# Designing a minibinder for a dinitrogenase iron-molybdenum cofactor biosynthesis protein

The target is a dinitrogenase iron-molybdenum cofactor biosynthesis protein, or possibly one domain of it.

Target sequence: MRVCVATSGSGGMKDYVSPVFGRCPTFTVIDLEGSRIKNVTVMQNFASMLGGAGIQATQMIANSGCNVVIAGSFGPNSSQILSMTRMDVRLYPPMPVENAIDLFNRGMLQPIFAMPISPYYVR

Starting binder sequence: SEEERERHFAFLFQIMQNPELYELFNEFIAVLNRVMKKGGRADPELRREYRARKERVIAALKKHNFDVEKFERLVEYMERNQ

Predicted starting complex, target first:
Amino acid sequence: MRVCVATSGSGGMKDYVSPVFGRCPTFTVIDLEGSRIKNVTVMQNFASMLGGAGIQATQMIANSGCNVVIAGSFGPNSSQILSMTRMDVRLYPPMPVENAIDLFNRGMLQPIFAMPISPYYVR
Amino acid sequence: SEEERERHFAFLFQIMQNPELYELFNEFIAVLNRVMKKGGRADPELRREYRARKERVIAALKKHNFDVEKFERLVEYMERNQ
Repeated sequence: MRVCVATSGSGGMKDYVSPVFGRCPTFTVIDLEGSRIKNVTVMQNFASMLGGAGIQATQMIANSGCNVVIAGSFGPNSSQILSMTRMDVRLYPPMPVENAIDLFNRGMLQPIFAMPISPYYVR
Repeated sequence: SEEERERHFAFLFQIMQNPELYELFNEFIAVLNRVMKKGGRADPELRREYRARKERVIAALKKHNFDVEKFERLVEYMERNQ
């Protein structure tokens, strides 16, 4: 299982979950086997380097083989695309990546798909 | 410039499919970001690391028969697109 965490700084297990997904500077990518961390890598957010935003960042993450994405918030375009990929989306406040992975591994986290607003119909 | 951005993303996705290129490119981008953050204040050692990392990417691109000119245009685009 590959978990992608949007990170606010240079990335890594001691970095913090980014409050925003699309324009975060880095993604910290964790390979899990069960609850064991097999590998930790840092991916530069190439989308922001090319002037892209949430759409391009989501495409990057999908092409990286990530199964789970963690950030503090997702914009409407990112949310829509992530719901279509059926990727597992988790909304965590800023905290160390190592703590976010601990919470994820405990199985106490609910999958939260960022979805387009559709129930505002009928007004 | 939307067409230019799409061409750069297409090339980037090809790089991402090659583990050696992806690793070297990712490391180079980390250094590029440090240089761009400092601008004219980047010291000679950081600029030397930038050049060394760039040369490693170019060597790997040649080894894998990737287009070096596309890479150089991608880098110029990234530097311009602050």

Every structure and outcome here is a computed prediction, with no measurement behind it.

## Around the target's Phe46 and the neighboring strand

We begin with binder Leu12 to Asn. The leucine sits in helix 1 and rests against the target's Phe46. Predicted binding strength seems lower than for the starting design, which is our reference. The mutant has no reliable pose, so we cannot read its contacts, but a polar amide is probably a poor partner for an aromatic ring.

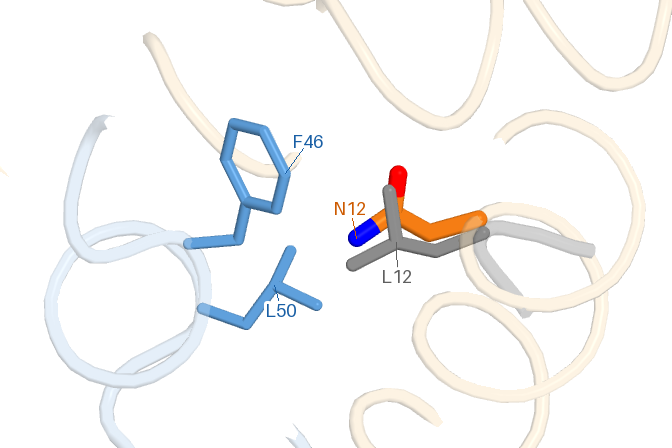
Binder Leu12 to Asn, overlaid on the reference pose near Phe46 and Leu50, with the old side chain in gray, the new one in orange and target residues in blue. Dashes in these pictures mark polar contacts in a single prediction; the text counts only contacts that most of the models share.

Next we pair two substitutions in helix 2, Asn26 to Thr and Asn33 to Tyr. Asn26 hydrogen-bonds to the target backbone at Val42 and Gln44 and touches Phe46, while Asn33 hydrogen-bonds to Gln44 and lies against Met49. The pair is predicted to be unfavorable for binding. No dependable pose emerges. Both amides that hold the target's strand are gone, and either loss could be responsible.

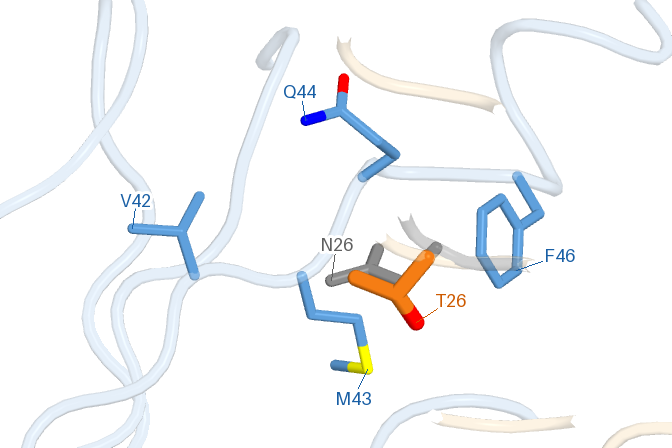
Binder Asn26 to Thr, with target Val42, Met43, Gln44 and Phe46.

Now take Arg5 to His with Asn26 to Gln. Arg5, in helix 1, leans on the target's Leu50 and hydrogen-bonds to the backbone of Gly51, and Asn26 holds the strand. The modelled binder becomes less sticky, and its placement is uncertain. Glutamine keeps the amide but carries it a carbon farther out, which may spoil the geometry. Histidine may also be too short to reach Gly51.

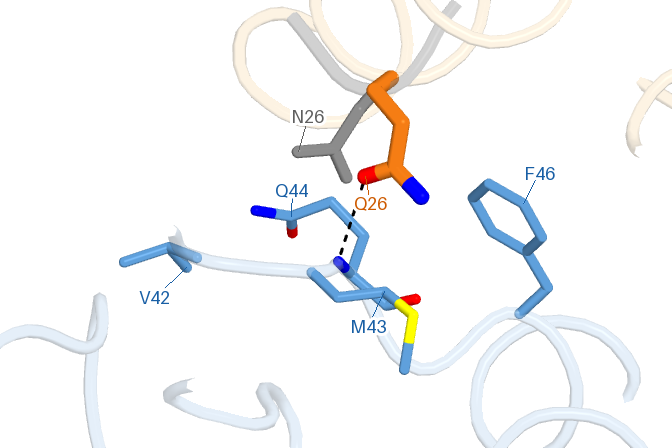
Binder Asn26 to Gln, beside target Val42, Gln44 and Phe46.

We return to the leucine on the target's Phe46 and try Leu12 to Val. Predicted binding strength seems far higher than for the reference. Valine keeps the Phe46 contact, and the binder's Met16 now reaches that ring too. Perhaps a shorter side chain that is still nonpolar lets the ring settle more snugly against helix 1. This mutant becomes the reference.

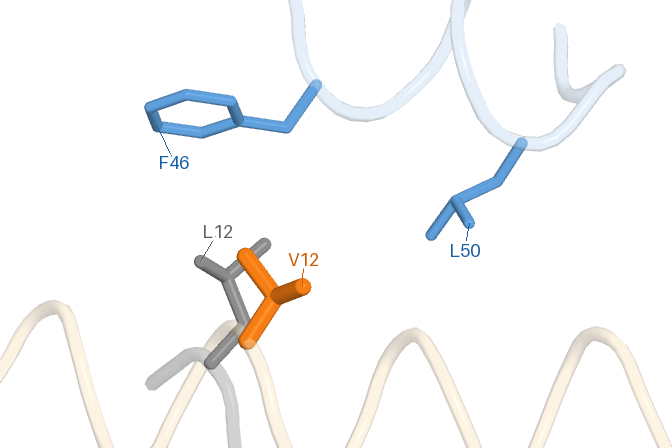
Binder Leu12 to Val, with target Phe46 and Leu50.

Across in helix 2, we change Tyr22 to Arg. The tyrosine covers the target's Met43 and Phe46. This substitution is predicted to be strongly unfavorable. Arginine finds no lasting contact, binder Met16 leaves target Met60, and Asn26 slips off Phe46. A new hydrogen bond from binder Tyr77 to the Leu50 backbone does not compensate. A flexible, charged chain apparently cannot replace a flat ring over this greasy patch.

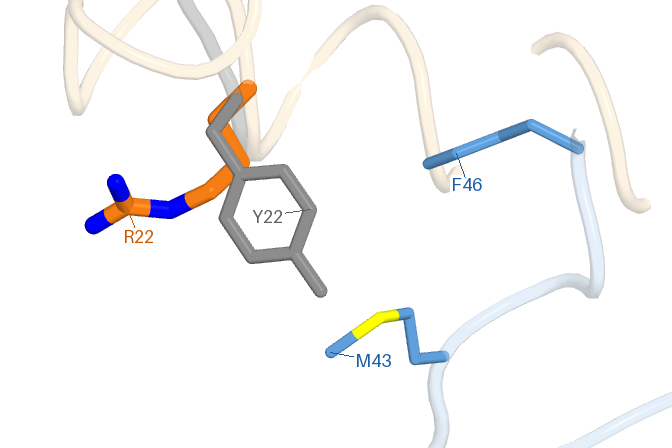
Binder Tyr22 to Arg, with target Met43 and Phe46.

## The face formed by Ala47, Leu50 and their neighbors

Consider Phe9 to Asn together with Phe25 to Lys. Phe9, in helix 1, spans the target's Ala47, Leu50 and Gln56, and Phe25, in helix 2, meets Phe46. The computed binder is much less sticky, with no trustworthy pose. Replacing two aromatic rings with polar groups probably strips away too much hydrophobic surface, though we cannot divide the blame.

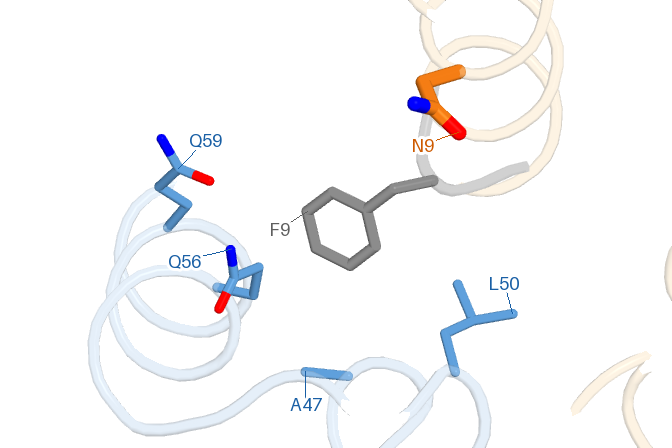
Binder Phe9 to Asn, overlaid on the reference pose near target Ala47, Leu50, Gln56 and Gln59.

In helix 4 we try Leu74 to Lys and Tyr77 to Lys. Tyr77 lies against the target's Leu50, which Leu74 only grazes. Predicted binding strength seems far below that of the reference. The mutant cannot be placed with confidence. Two positive charges beside a leucine would be costly to bury, and they might also disturb the binder's own packing.

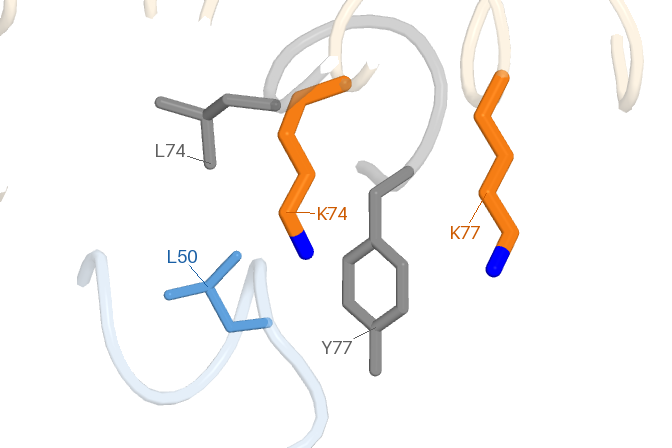
Binder Leu74 to Lys and Tyr77 to Lys, overlaid on the reference pose near target Leu50.

The next mutant combines His8 to Met with Asn26 to Tyr. His8, in helix 1, touches the target's Leu50, and Asn26 bonds to the backbone of Val42 and Gln44. The combination is predicted to be very unfavorable. Again the pose is unresolved. A bulky ring is unlikely to reproduce asparagine's close hydrogen bonds, although the methionine may contribute as well.

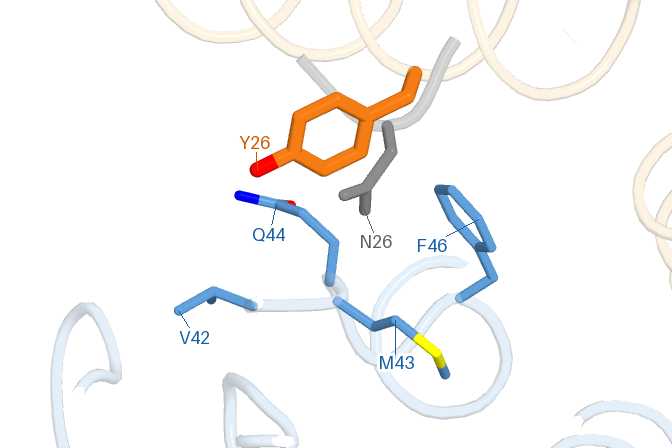
Binder Asn26 to Tyr, with target Val42, Gln44 and Phe46.

Now we make Phe9 to Met and Ile29 to Val. Phe9 contacts the target's Ala47, Leu50 and Gln56, while Ile29, in helix 2, sits among Gln44, Phe46 and Met49. Together they render the modelled binder stickier. Val29 keeps all three partners. Met9 keeps Ala47 and Leu50 but lets go of Gln56, and binder Arg5 loses its hold on Gly51. The contacts do not explain the gain, though slimmer nonpolar side chains may simply fit more easily. We carry both substitutions into the reference.

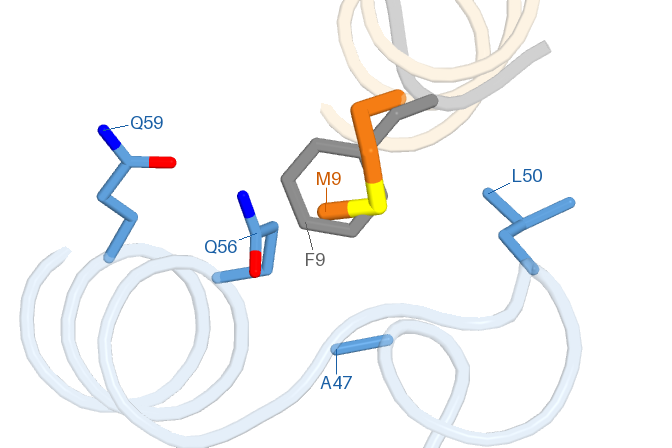
Binder Phe9 to Met, with target Ala47, Leu50, Gln56 and Gln59.

## From the strand to Met49 and Leu50

Here is Asn26 to Val by itself, at the residue that touches the target's Phe46 and bonds to the Val42 and Gln44 backbone. Predicted binding strength seems far lower than for the reference. No convincing pose is found, and this time one substitution accounts for it. Valine's side chain cannot hydrogen-bond. Since the mutants carrying Thr, Gln and Tyr here also fell back, the strand probably needs both the amide and the particular reach of asparagine.

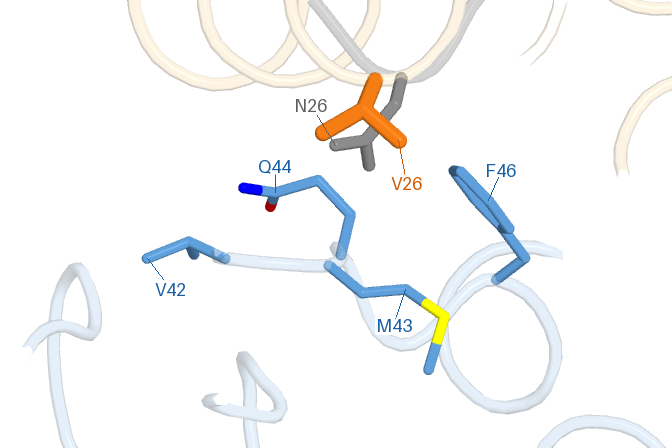
Binder Asn26 to Val, with target Val42, Met43, Gln44 and Phe46.

Next come Phe25 to Val and Gln82 to Ile. Phe25 rests on the target's Phe46, and Gln82, at the binder's tail, touches Met49. The pair is computed to be strongly unfavorable. Both new residues keep those partners, and binder Met9 picks up Gln56. However, Tyr22 loses Phe46, Met16 loses Met60, and Asn26 loses its bond to Val42. The large ring at position 25 may have been bracing its neighbors, but the tail substitution could matter too.

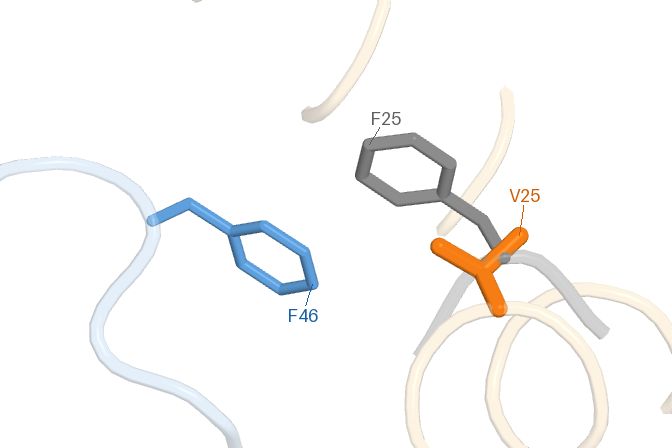
Binder Phe25 to Val, with target Phe46.

We then try Leu74 to Ser with Gln82 to Tyr. In the current reference, Leu74 touches the target's Leu50, and Gln82 touches Met49. The binder is predicted to become less sticky. It also docks differently: Ser74 makes no persistent contact, while Tyr82 lies against the target's Met95 and Pro96 and hydrogen-bonds to Asn99. Those contacts belong to another pose, so they say little about how to improve the original interface.

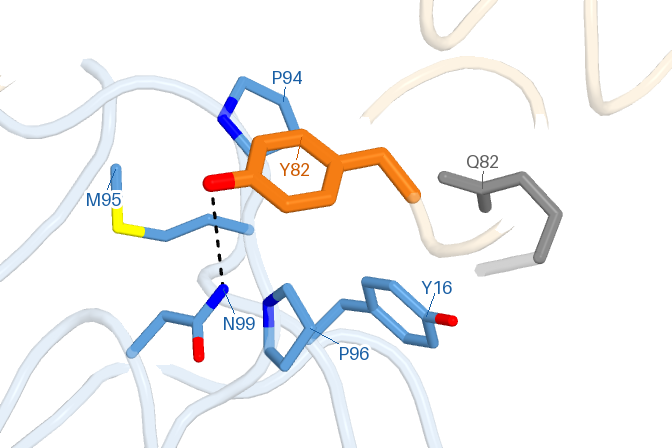
Binder Gln82 to Tyr, with the reference overlaid on the mutant's pose, near target Tyr16, Pro94, Met95, Pro96 and Asn99.

What about Leu74 to Trp alone, at that same contact with the target's Leu50? Predicted binding strength seems far lower than for the reference, and the pose is too uncertain to interpret. Tryptophan may be too large for the space. Taken with the lysine and serine mutants, each of which had a second substitution, this suggests that position 74 prefers a medium-sized nonpolar residue.

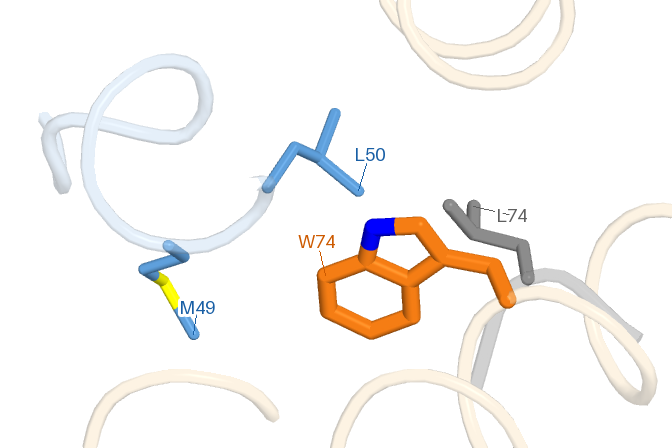
Binder Leu74 to Trp, with target Met49 and Leu50.

## Along the binder's helix 1

We now combine Val12 to Pro with Tyr22 to Phe. Both existing residues touch the target's Phe46, and Tyr22 also covers Met43. The combination is predicted to be highly unfavorable. Pro12 and Phe22 retain these contacts, Arg5 gains Gly51, and Met9 gains Phe46 and Gln56. But Asn26 and Val29 come off Phe46, and His8 comes off Leu50. Proline lacks the backbone hydrogen a helix needs, so distortion of helix 1 is a likely cause, though the missing tyrosine hydroxyl is not tested separately.

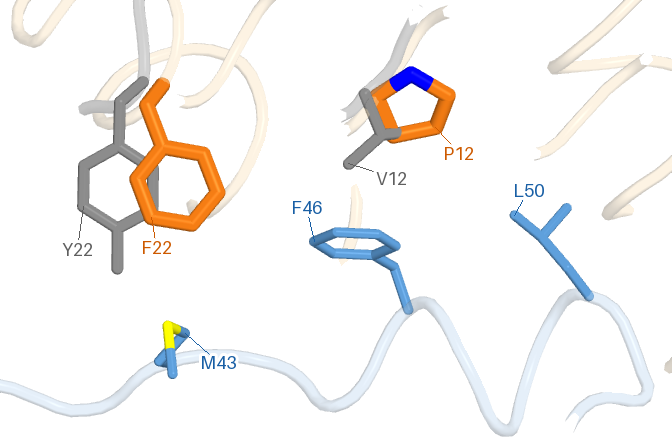
Binder Val12 to Pro and Tyr22 to Phe, with target Met43, Phe46 and Leu50.

Take Met9 to Tyr along with Ala30 to Ser. Met9 sits on the target's Ala47 and Leu50, and Ala30, in helix 2, on Gln44. These render the modelled binder much less sticky. Ser30 still touches Gln44. Tyr9 keeps both partners, adds Gln56, and hydrogen-bonds to the backbone of Ala47 and Gly52. Meanwhile binder Phe13 loses Gln59 and Asn63, and Leu74 loses Leu50. The tyrosine may win its local bonds by displacing the rest of the interface, although serine could share responsibility.

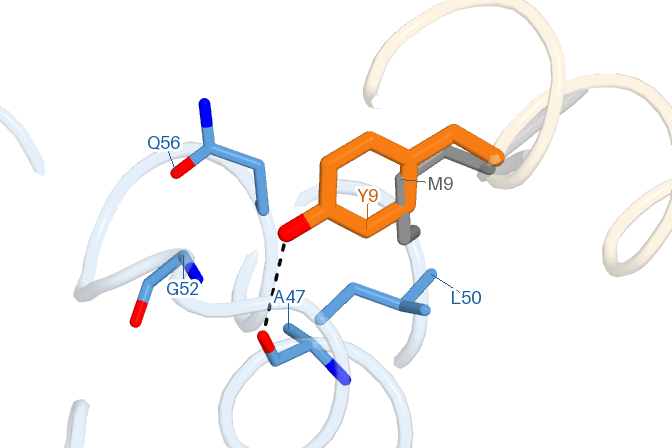
Binder Met9 to Tyr, with target Ala47, Leu50, Gly52 and Gln56.

Next is His8 to Gln, where the histidine lies against the target's Leu50. Predicted binding strength seems about level with the reference. Glutamine keeps the contact. Elsewhere Arg5 reaches Gly51, Asn81 meets Leu50, and Gln82 hydrogen-bonds to the Met49 backbone, all without a clear benefit. This position appears to tolerate either polar side chain, and the reference keeps His8.

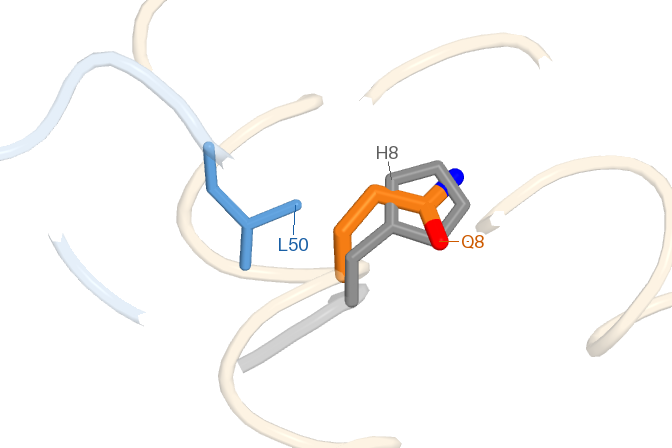
Binder His8 to Gln, with target Leu50.

Now we pair Phe13 to Leu with Asn81 to Gln. Phe13 lies against the target's Gln59, Met60 and Asn63, while Asn81, in helix 4, only brushes Met49, Leu50 and Gly51. The pair is predicted to be favorable for binding. Leu13 keeps Gln59 and Asn63 but gives up Met60, and Met9 shifts from Ala47 to Gln56 and Met60. Gln81 settles against Leu50 and Gly51, Gln82 bonds to the Met49 backbone, and Leu74 leaves Leu50. The smaller leucine may make room for Met9, and the longer glutamine may reach the target better; either could drive the gain. Both are carried forward.

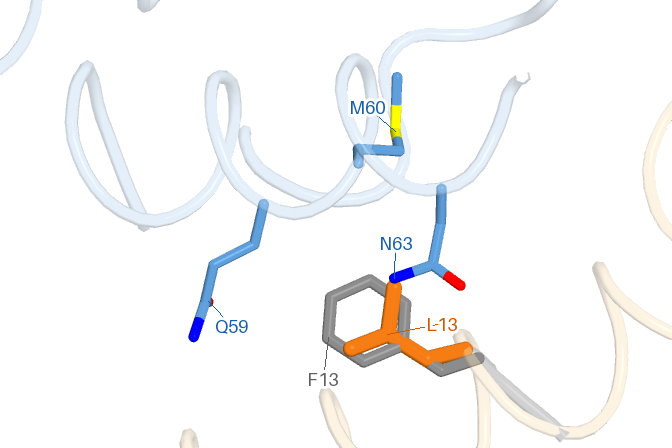
Binder Phe13 to Leu, with target Gln59, Met60 and Asn63.

## The interface as a whole

That mutant is the best design overall. It carries Phe9 to Met, Leu12 to Val, Phe13 to Leu, Ile29 to Val and Asn81 to Gln. Its modelled interface is confident, and it is predicted to bind far better than the starting design.

Final binder sequence: SEEERERHMAFVLQIMQNPELYELFNEFVAVLNRVMKKGGRADPELRREYRARKERVIAALKKHNFDVEKFERLVEYMERQQ

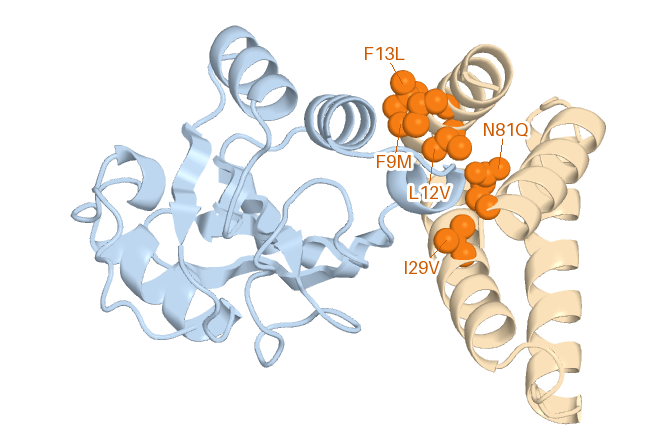
The final complex, with the target in pale blue, the binder in pale orange and side chains that differ from the start as orange spheres.

So what does this target want? The predictions favor a close hydrophobic fit around its Phe46, supplied by binder Val12, Met16, Val29 and the rings of Tyr22 and Phe25. They favor covering its Met49 and Leu50 with residues such as Met9, Leu32, Tyr77 and Met78. Nonpolar side chains of moderate size suit binder positions 9, 12, 13 and 29, although only Val12 is shown to help on its own. Leucine remains the choice at 74, perhaps because it supports the binder's fold.

The favored design also keeps polar anchors, above all Asn26 against the backbone of the target's Val42 and Gln44. Binder Asn33 bonds to Gln44, Gln17 to Asn63, and Gln82 to the Met49 backbone, while position 8 accepts histidine or glutamine.

The predictions argue against replacing Asn26, putting charged or small polar groups on the hydrophobic patch, and adding bulk at 74. Less directly, they discourage proline within helix 1 and tyrosine at 9. Extra contacts alone are a poor guide, and what the predictions favor is a side chain that fits while leaving its neighbors well seated on the target.